Engineer: The target is a DUF4304 domain-containing protein from Bradyrhizobium.

Target sequence: MMTGQEFRKGLFEALQQHGFARRGSLMRLPGDAAITLVGVQKGFGEQWFVNVGFWLKQLDRAEPDRIEQSHLYFRLERLFPKYREFILEAGDLAAEAQLSAYQNFLRVLVDEIADGLKQLGTAEGLADAYHAGRLTAGLVTKAATELLARTT

Starting minibinder: DLLKKLEEYVKKGDGDFESFVGLSDEYEEIVERENTEEEKKEEERVLELLAKAKAQLIKDFGDPENAKEYIEEVYL

Modelled complex:
């Protein structure tokens, strides 16, 4: 049975394959518009979640200590709804099929999700997501909403 | 004690999202445990304070209607 520590370790190792680097309890990937942050969170029961934050460099150069302070903040499965079941099943550490689901999740992470996260850190990718209404899947600060509305 | 922390959070009125997440996590841990009748009676007040905290917090985001939907879906 996988522990939450092992869940995080495998996730972080997979993200390193796409240029993320560890910063404390988070994985970090700077882009030209935003710094992408990835962390984990234990939920109810043995359910673990993957959280994503985007720190808009234009708003504040001092990066946050906690991912919840990010200007844009998402559960991974809300940002990539196509993979919602893979993501949630991979994090259900009490489930019998969890290990199989986790391997499938890591494959999709390396093949598709990590690149999507990288694109969202670029000015073009962020603007596209804003105009497509994709950012409604998460929490966006007032300052970030105002910036995105004026610059895209 | 969670009840006291929530009362202080709501009384302050300008608590941040990070602090709210911590309080929500404490509540989730309590719900997982087998609780006494005293703890079950207290739960109703905790839920009331969590609802007030959510309502205060939601106003701090750029799209409060969207933030309400997110917070109510993601947090207990």
């Amino acid at each position: 049975m996988m522990t939450g520590q092992e869940f995080r370790k495998g996730l972080f190792e997979a993200l390193q394959q796409h240029g993320f680097a560890r910063r404390g309890s988070l994985m970090r990937l700077p882009g030209d518009a935003a710094i992408t942050l990835v962390g984990v969170q234990k939920g109810f029961g043995e359910q673990w979640f993957v959280n994503v934050g985007f720190w808009l460099k234009q708003l504040d150069r001092a990066e946050p200590d906690r991912i919840e302070q990010s200007h844009l903040y998402f559960r991974l499965e809300r940002l990539f709804p196509k993979y919602r079941e893979f993501i949630l099943e991979a994090g259900d550490l009490a489930a019998e099929a969890q290990l199989s689901a986790y391997q499938n999740f890591l494959r999709v992470l390396v093949d598709e999700i990590a690149d999507g996260l990288k694109q969202l850190g670029t000015a073009e990718g962020l603007a596209d997501a804003y105009h497509a209404g994709r950012l409604t899947a998460g929490l966006v600060t007032k300052a970030a909403t105002e910036l995105l509305a004026r610059t895209t | 004690d969670l009840l006291k922390k929530l009362e202080e959070y709501v009384k302050k009125g300008d608590g941040d999202f990070e602090s709210f997440v911590g309080l929500s996590d404490e509540y989730e841990e309590i719900v997982e445990r087998e609780n006494t009748e005293e703890e079950k009676k207290e739960e109703e007040r905790v839920l009331e304070l969590l609802a007030k905290a959510k309502a205060q917090l939601i106003k701090d985001f750029g799209d409060p209607e969207n933030a309400k939907e997110y917070i109510e879906e993601v947090y207990l």

Analyst: All structures and binding effects here are computed, not measured, and may be mistaken.

Engineer: Binder A67, in helix 4, only grazes target L139. Does A67S improve affinity?

Analyst: No, predicted affinity drops, so the starting design remains the parent, meaning the best design so far. The variant has no reliable placement on the target. A polar hydroxyl may be unwelcome beside the hydrophobic leucine.

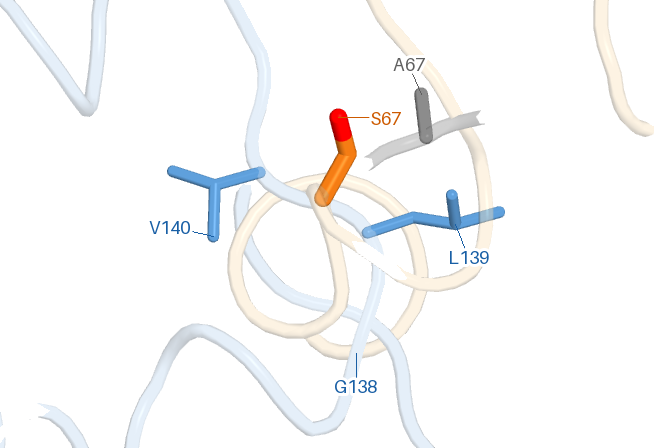
A67S is laid onto the parent's pose near target G138, L139 and V140, with the old side chain gray, the new one orange and target residues blue. Throughout, dashed lines are the polar contacts of just the one model drawn; a bond that most other predictions lack is treated as absent in the text.

Engineer: At that same alanine beside target L139, does A67R strengthen or weaken the complex?

Analyst: It weakens the modelled complex, and the binding geometry is again uncertain. Serine and arginine are both larger and more polar than alanine, which suggests this spot suits a small, nonpolar side chain.

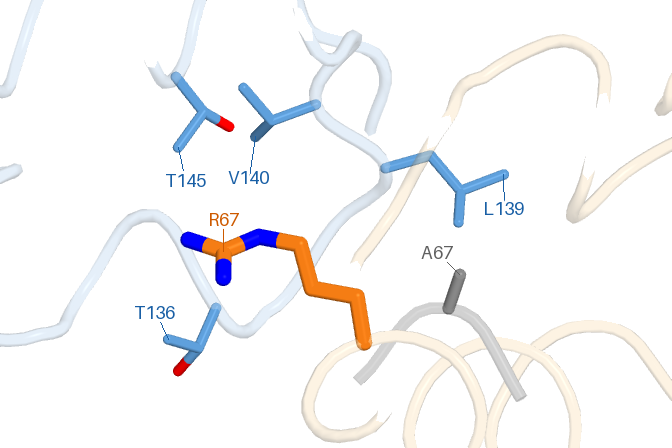
A67R is shown with target T136, L139, V140 and T145.

Engineer: Binder G62 sits in a loop, hydrogen-bonded backbone to backbone with target V140. Does G62K strengthen binding?

Analyst: No, binding is predicted to get weaker, with no dependable pose to inspect. Glycine allows backbone angles that other residues find costly, and the loop may need that freedom to meet V140.

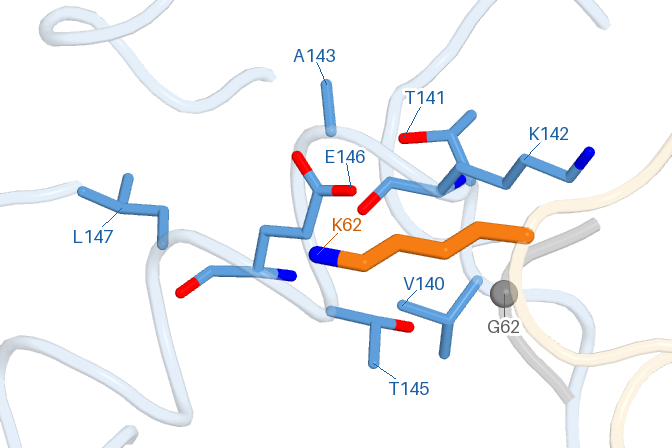
G62K is laid onto the parent's pose near target V140, T141, K142 and T145.

Engineer: In binder helix 2, E28 hydrogen-bonds to the backbone of target F44. How does binding shift, if at all, with E28R?

Analyst: It shifts sharply upward in the prediction, and this variant becomes the parent. R28 hydrogen-bonds to the backbone of target K42 and lies against K42, G43 and F44, while binder F61 gains contact with target V140. Arginine's long chain and hydrogen-bond donors probably fit this strand well enough to outweigh the nearby positive charge of K42.

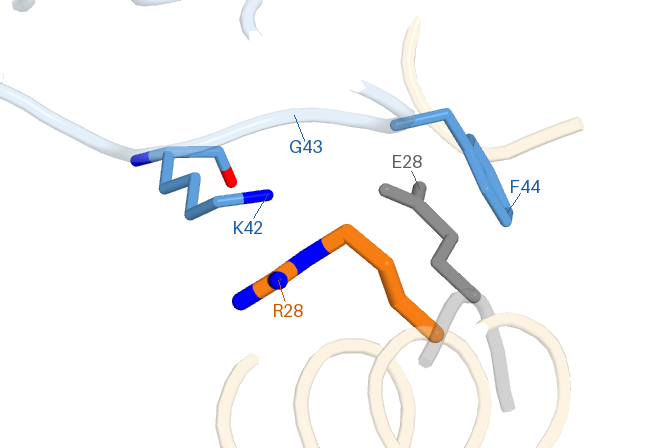
E28R is shown with target K42, G43 and F44.

Engineer: Binder Y70, in helix 4, rests against target F74, R78, A137, G138 and L139 and hydrogen-bonds to the R75 backbone. Does Y70D improve affinity?

Analyst: No, computed affinity drops steeply, and no trustworthy pose emerges. Aspartate is presumably too short and too polar to replace a ring that spans this patch, even with a positive arginine nearby.

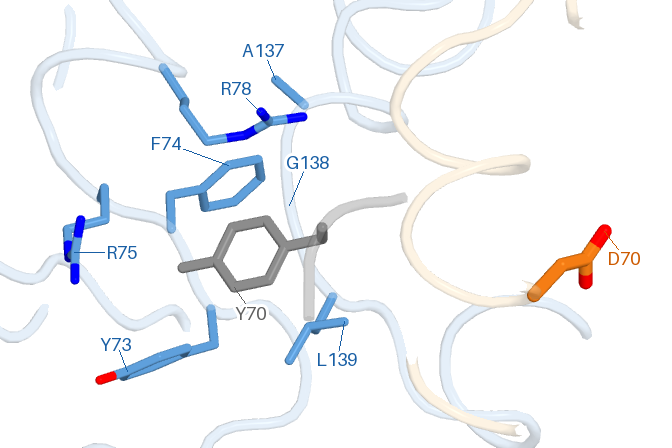
Y70D is laid onto the parent's pose near target F74, R75, R78 and L139.

Engineer: Binder E32, in helix 2, forms a salt bridge with target K42, touches F44 and hydrogen-bonds to the G45 backbone. Does E32K strengthen or weaken the complex?

Analyst: It is predicted to weaken it. Lysine loses those contacts and puts a positive charge near K42. Elsewhere, binder R28 moves off K42, binder I71 leaves target L139, and binder D60 gains a backbone hydrogen bond with target K142. Turning an attraction into a repulsion likely contributes to the loss.

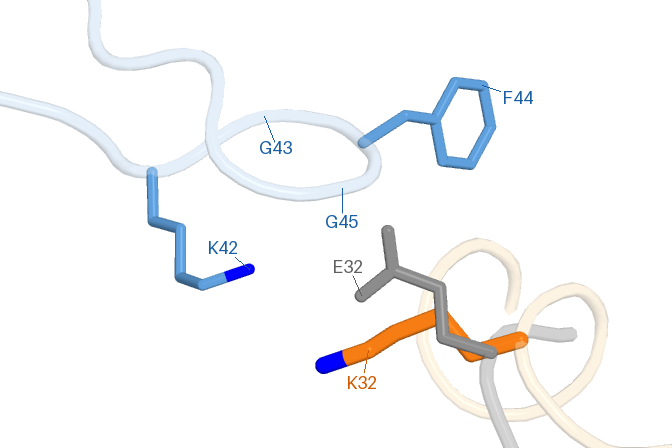
E32K is shown with target K42, G43, F44 and G45.

Engineer: Binder F17, in helix 2, nestles against target E68, Y73 and L139. Does F17Q strengthen binding?

Analyst: No, predicted binding gets much weaker, and the variant cannot be placed with confidence. The phenyl ring probably supplies a broad nonpolar face for Y73 and L139 that a flexible, polar glutamine cannot match.

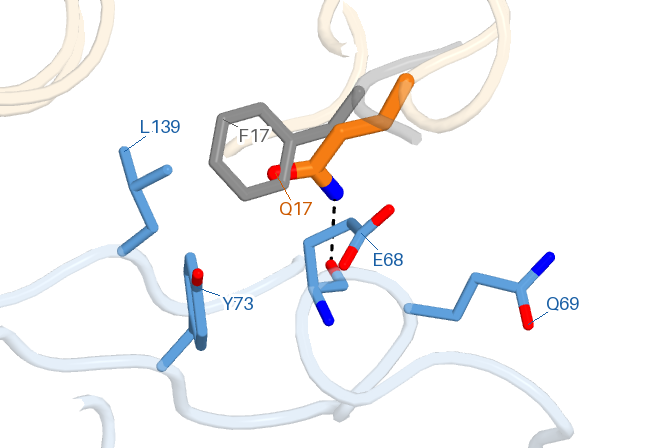
F17Q is shown with target E68, Q69, Y73 and L139.

Engineer: Binder Y75, in the loop at the chain's end, lightly brushes target Q41 and Y73. How does binding shift, if at all, with Y75F?

Analyst: Modelled binding shifts upward, so Y75F joins E28R in the parent. The new phenylalanine only skims Q41, and the contacts don't explain the gain. One possibility is that the hydroxyl was giving up water without finding a good partner.

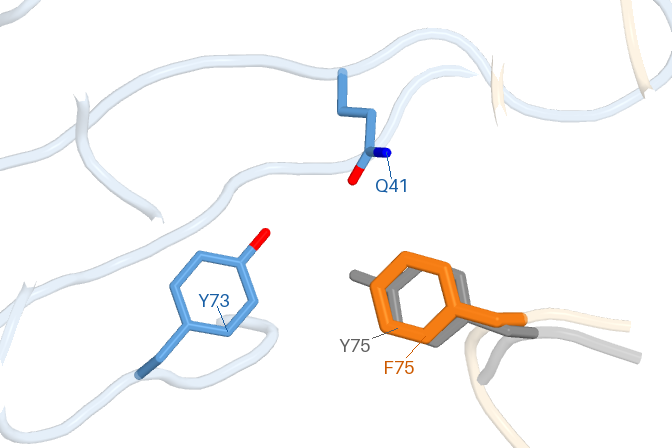
Y75F is shown with target Q41 and Y73.

Engineer: Binder E73, in helix 4, forms salt bridges with target R78 and R84. Does E73V improve affinity?

Analyst: No, expected affinity falls a long way, and the pose becomes uncertain. Valine has no charge to pair with the arginines, and its branched side chain is less suited to a helix. Either could contribute.

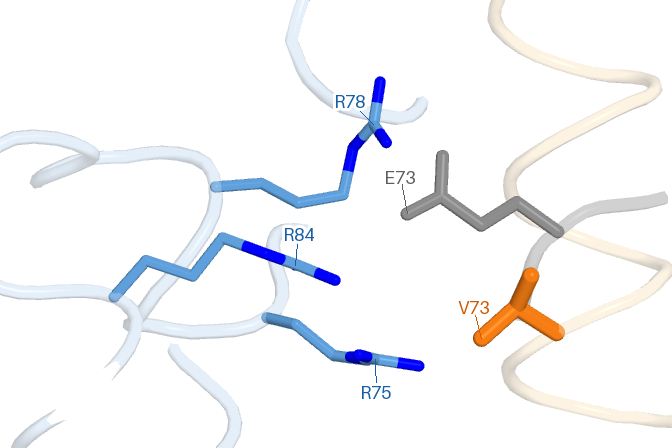
E73V is shown with target R75, R78 and R84.

Engineer: This step returns to binder F17 and its contacts with target E68, Y73 and L139. Does F17P strengthen or weaken the complex?

Analyst: It greatly weakens the predicted complex, leaving no reliable arrangement to read. Proline may disturb helix 2, but glutamine suits helices and also fares badly, so the missing ring is the likelier common cause.

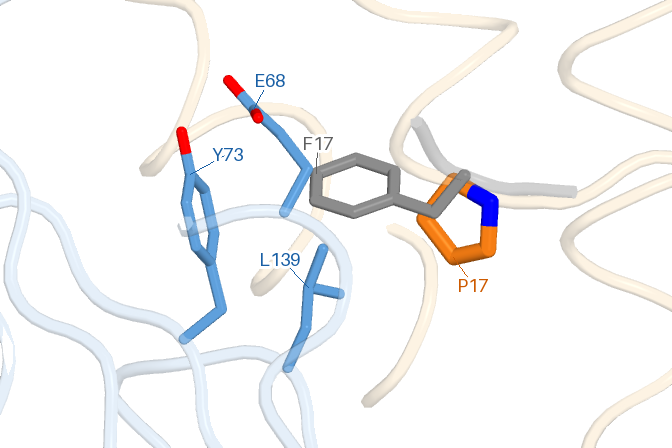
F17P is laid onto the parent's pose near target E68, Y73 and L139.

Engineer: Binder E32 pairs with target K42 and also contacts F44 and the G45 backbone. Does the neutral mutation E32Q strengthen binding?

Analyst: No, computed binding gets weaker. Glutamine stays against F44 but loses the salt bridge and the G45 hydrogen bond. Binder D60 and F61 gain contacts with target K142 and T141, respectively, and binder R28's charge is no longer close to K42, yet these changes don't compensate. With both lysine and glutamine falling short, the negative charge itself appears to matter.

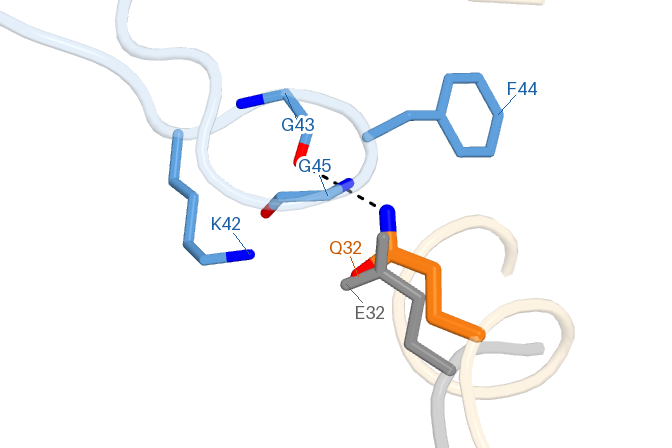
E32Q is shown with target K42, G43, F44 and G45.

Engineer: Binder E18, in helix 2, lies against target R66, E68 and Q69, with a salt bridge to R66 and a hydrogen bond to Q69. How does binding shift, if at all, with E18L?

Analyst: It shifts far downward in the prediction. Leucine still touches R66 and Q69, but the salt bridge, hydrogen bond and E68 contact are gone. This polar patch seems to need matching chemistry as well as filled space.

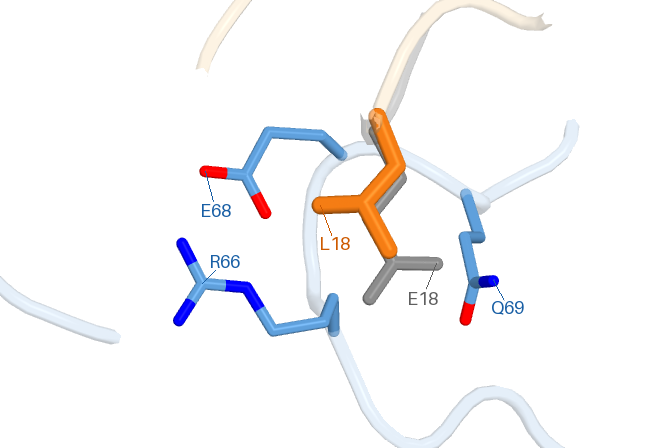
E18L is shown with target R66, E68 and Q69.

Engineer: The parent's R28 hydrogen-bonds to the backbone of target K42 and lies along G43 and F44. Does R28W improve affinity?

Analyst: No, predicted affinity drops heavily. Tryptophan keeps only the contact with F44. A large aromatic ring apparently cannot substitute for arginine's reach along the strand and its bond to the backbone.

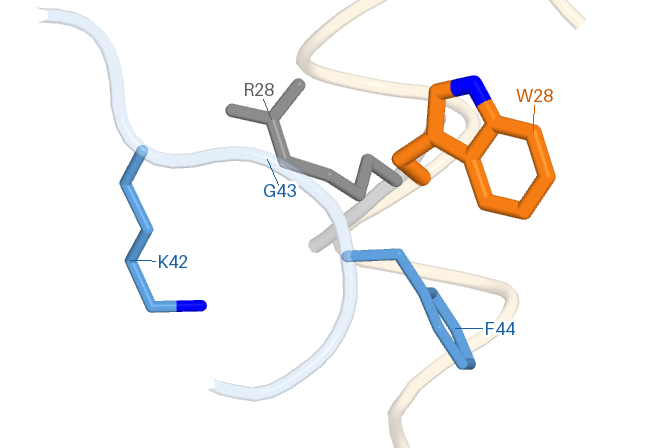
R28W is shown with target K42, G43 and F44.

Engineer: Does R28N, which puts a small polar residue by that same target stretch from K42 to F44, strengthen or weaken the complex?

Analyst: It weakens the computed complex. Asparagine hardly reaches F44 and makes no bond to K42. It can donate hydrogen bonds, but is probably too short to deliver one here.

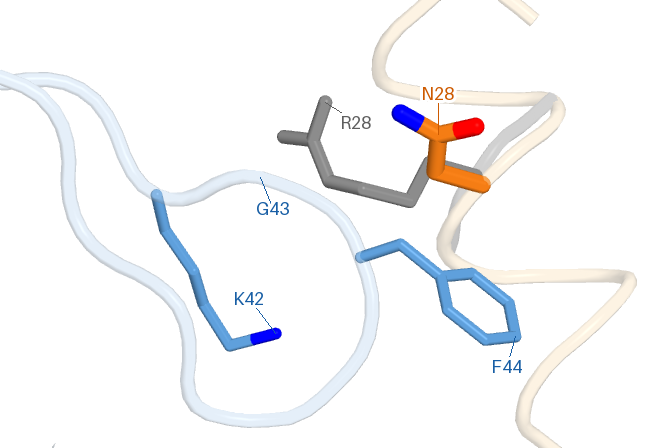
R28N is shown with target K42, G43 and F44.

Engineer: In the current parent, Y70 contacts target Y73, F74, R78 and A137 through L139, and bonds to the R75 backbone. Does Y70A strengthen binding?

Analyst: No, binding is expected to be far weaker, and no convincing pose appears. Alanine adds no charge and favors helices, so its result alongside aspartate's points to the loss of tyrosine's ring and hydroxyl. These steps don't separate the roles of those two groups.

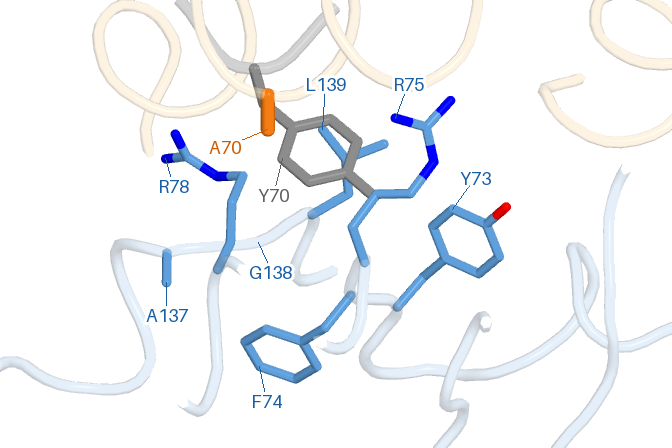
Y70A is laid onto the parent's pose near target Y73, F74, R75, R78 and L139.

Engineer: Binder V74, in helix 4, leans on target R75 and hydrogen-bonds to it through its own backbone. How does binding shift, if at all, with V74Y?

Analyst: Predicted binding shifts downward. Tyrosine touches target F49, R75 and R78 and hydrogen-bonds to E77, but the backbone bond to R75 disappears. The bulkier ring may prevent the close approach that valine allows, so wider contact need not mean a better fit.

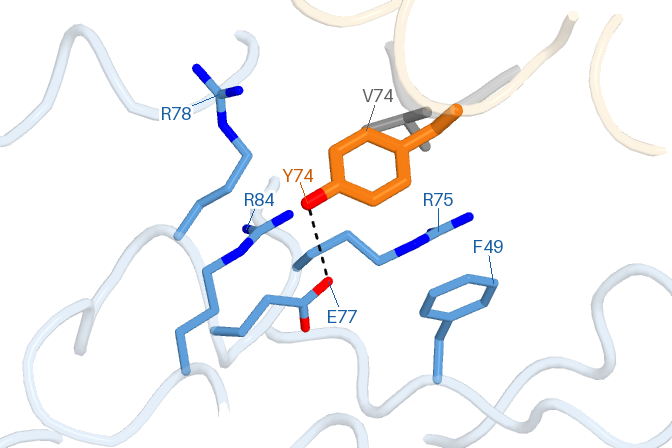
V74Y is shown with target F49, R75, E77 and R78.

Engineer: Back at binder R28, with its bond to the target K42 backbone and its contacts with G43 and F44, does R28H improve affinity?

Analyst: No, modelled affinity drops. Histidine rests against F44 alone. Of the residues compared here, only arginine bonds to the K42 backbone, which suggests that length and a hydrogen-bonding tip are needed together.

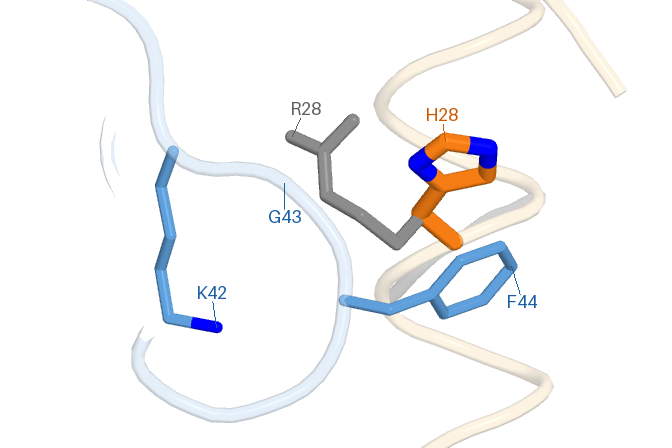
R28H is shown with target K42, G43 and F44.

Engineer: Binder N35 lies in a loop and has no persistent contact with the target. Does N35M strengthen or weaken the complex?

Analyst: It strengthens the predicted complex, and the mutation is carried into the parent. Methionine makes no lasting target contact either, so the interface offers no explanation. An effect on the binder's own shape just after helix 2 is possible, but speculative.

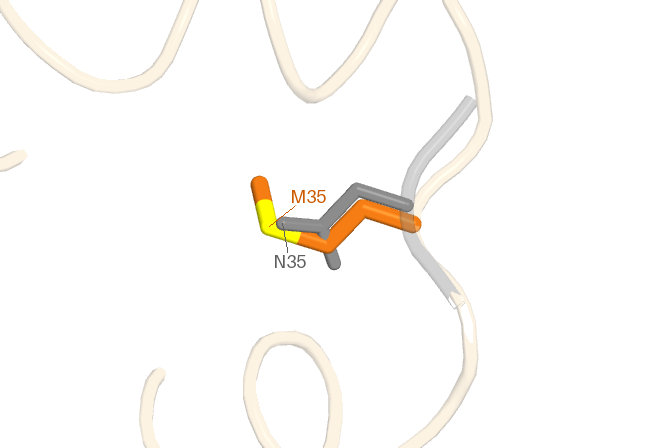
N35M is shown with no target residue close enough to be drawn.

Engineer: Binder F61, in a loop, sits against target L139. Does F61Q strengthen binding?

Analyst: No, computed binding gets weaker. Glutamine still touches L139, but binder K59 loses its backbone hydrogen bond to target K142. Phenylalanine is likely a better hydrophobic partner for leucine and may also hold the neighboring backbone in place.

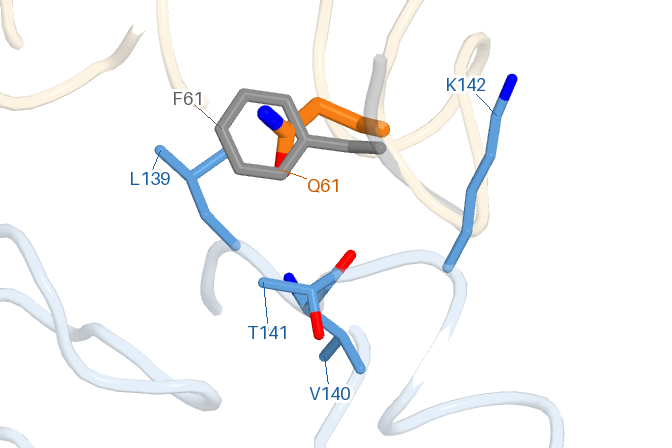
F61Q is shown with target L139, V140, T141 and K142.

Engineer: Which design comes out best overall?

Analyst: The one carrying E28R, N35M and Y75F. It is predicted to bind far better than the start, with a confidently modelled interface.

Its sequence: DLLKKLEEYVKKGDGDFESFVGLSDEYREIVEREMTEEEKKEEERVLELLAKAKAQLIKDFGDPENAKEYIEEVFL

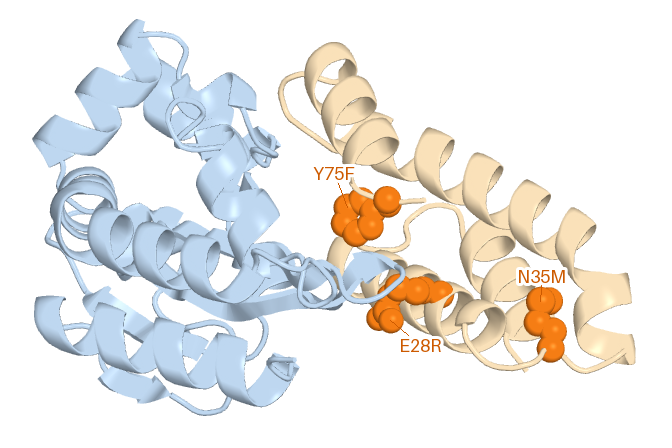
The whole final complex is shown with the target pale blue, the binder pale orange and the side chains from E28R, N35M and Y75F as orange spheres.

Engineer: What does this target want from a binder?

Analyst: The predictions favor aromatic residues around target L139, supplied by binder F17, F61 and Y70, with the tyrosine also bonding to the target R75 backbone. They favor glutamates opposite the target's positive residues: binder E18 with target R66, binder E32 with target K42, and binder E73 with target R78 and R84. At binder position 28 they prefer arginine, which reaches the K42 backbone despite the like charge nearby. Binder M35 and F75 also help, for reasons the contacts leave unclear.

They argue against removing those rings or charges, or trading binder R28 for a shorter or aromatic residue. They also favor keeping the binder compact where it approaches the target, with glycine at 62, alanine at 67 and valine rather than tyrosine at 74.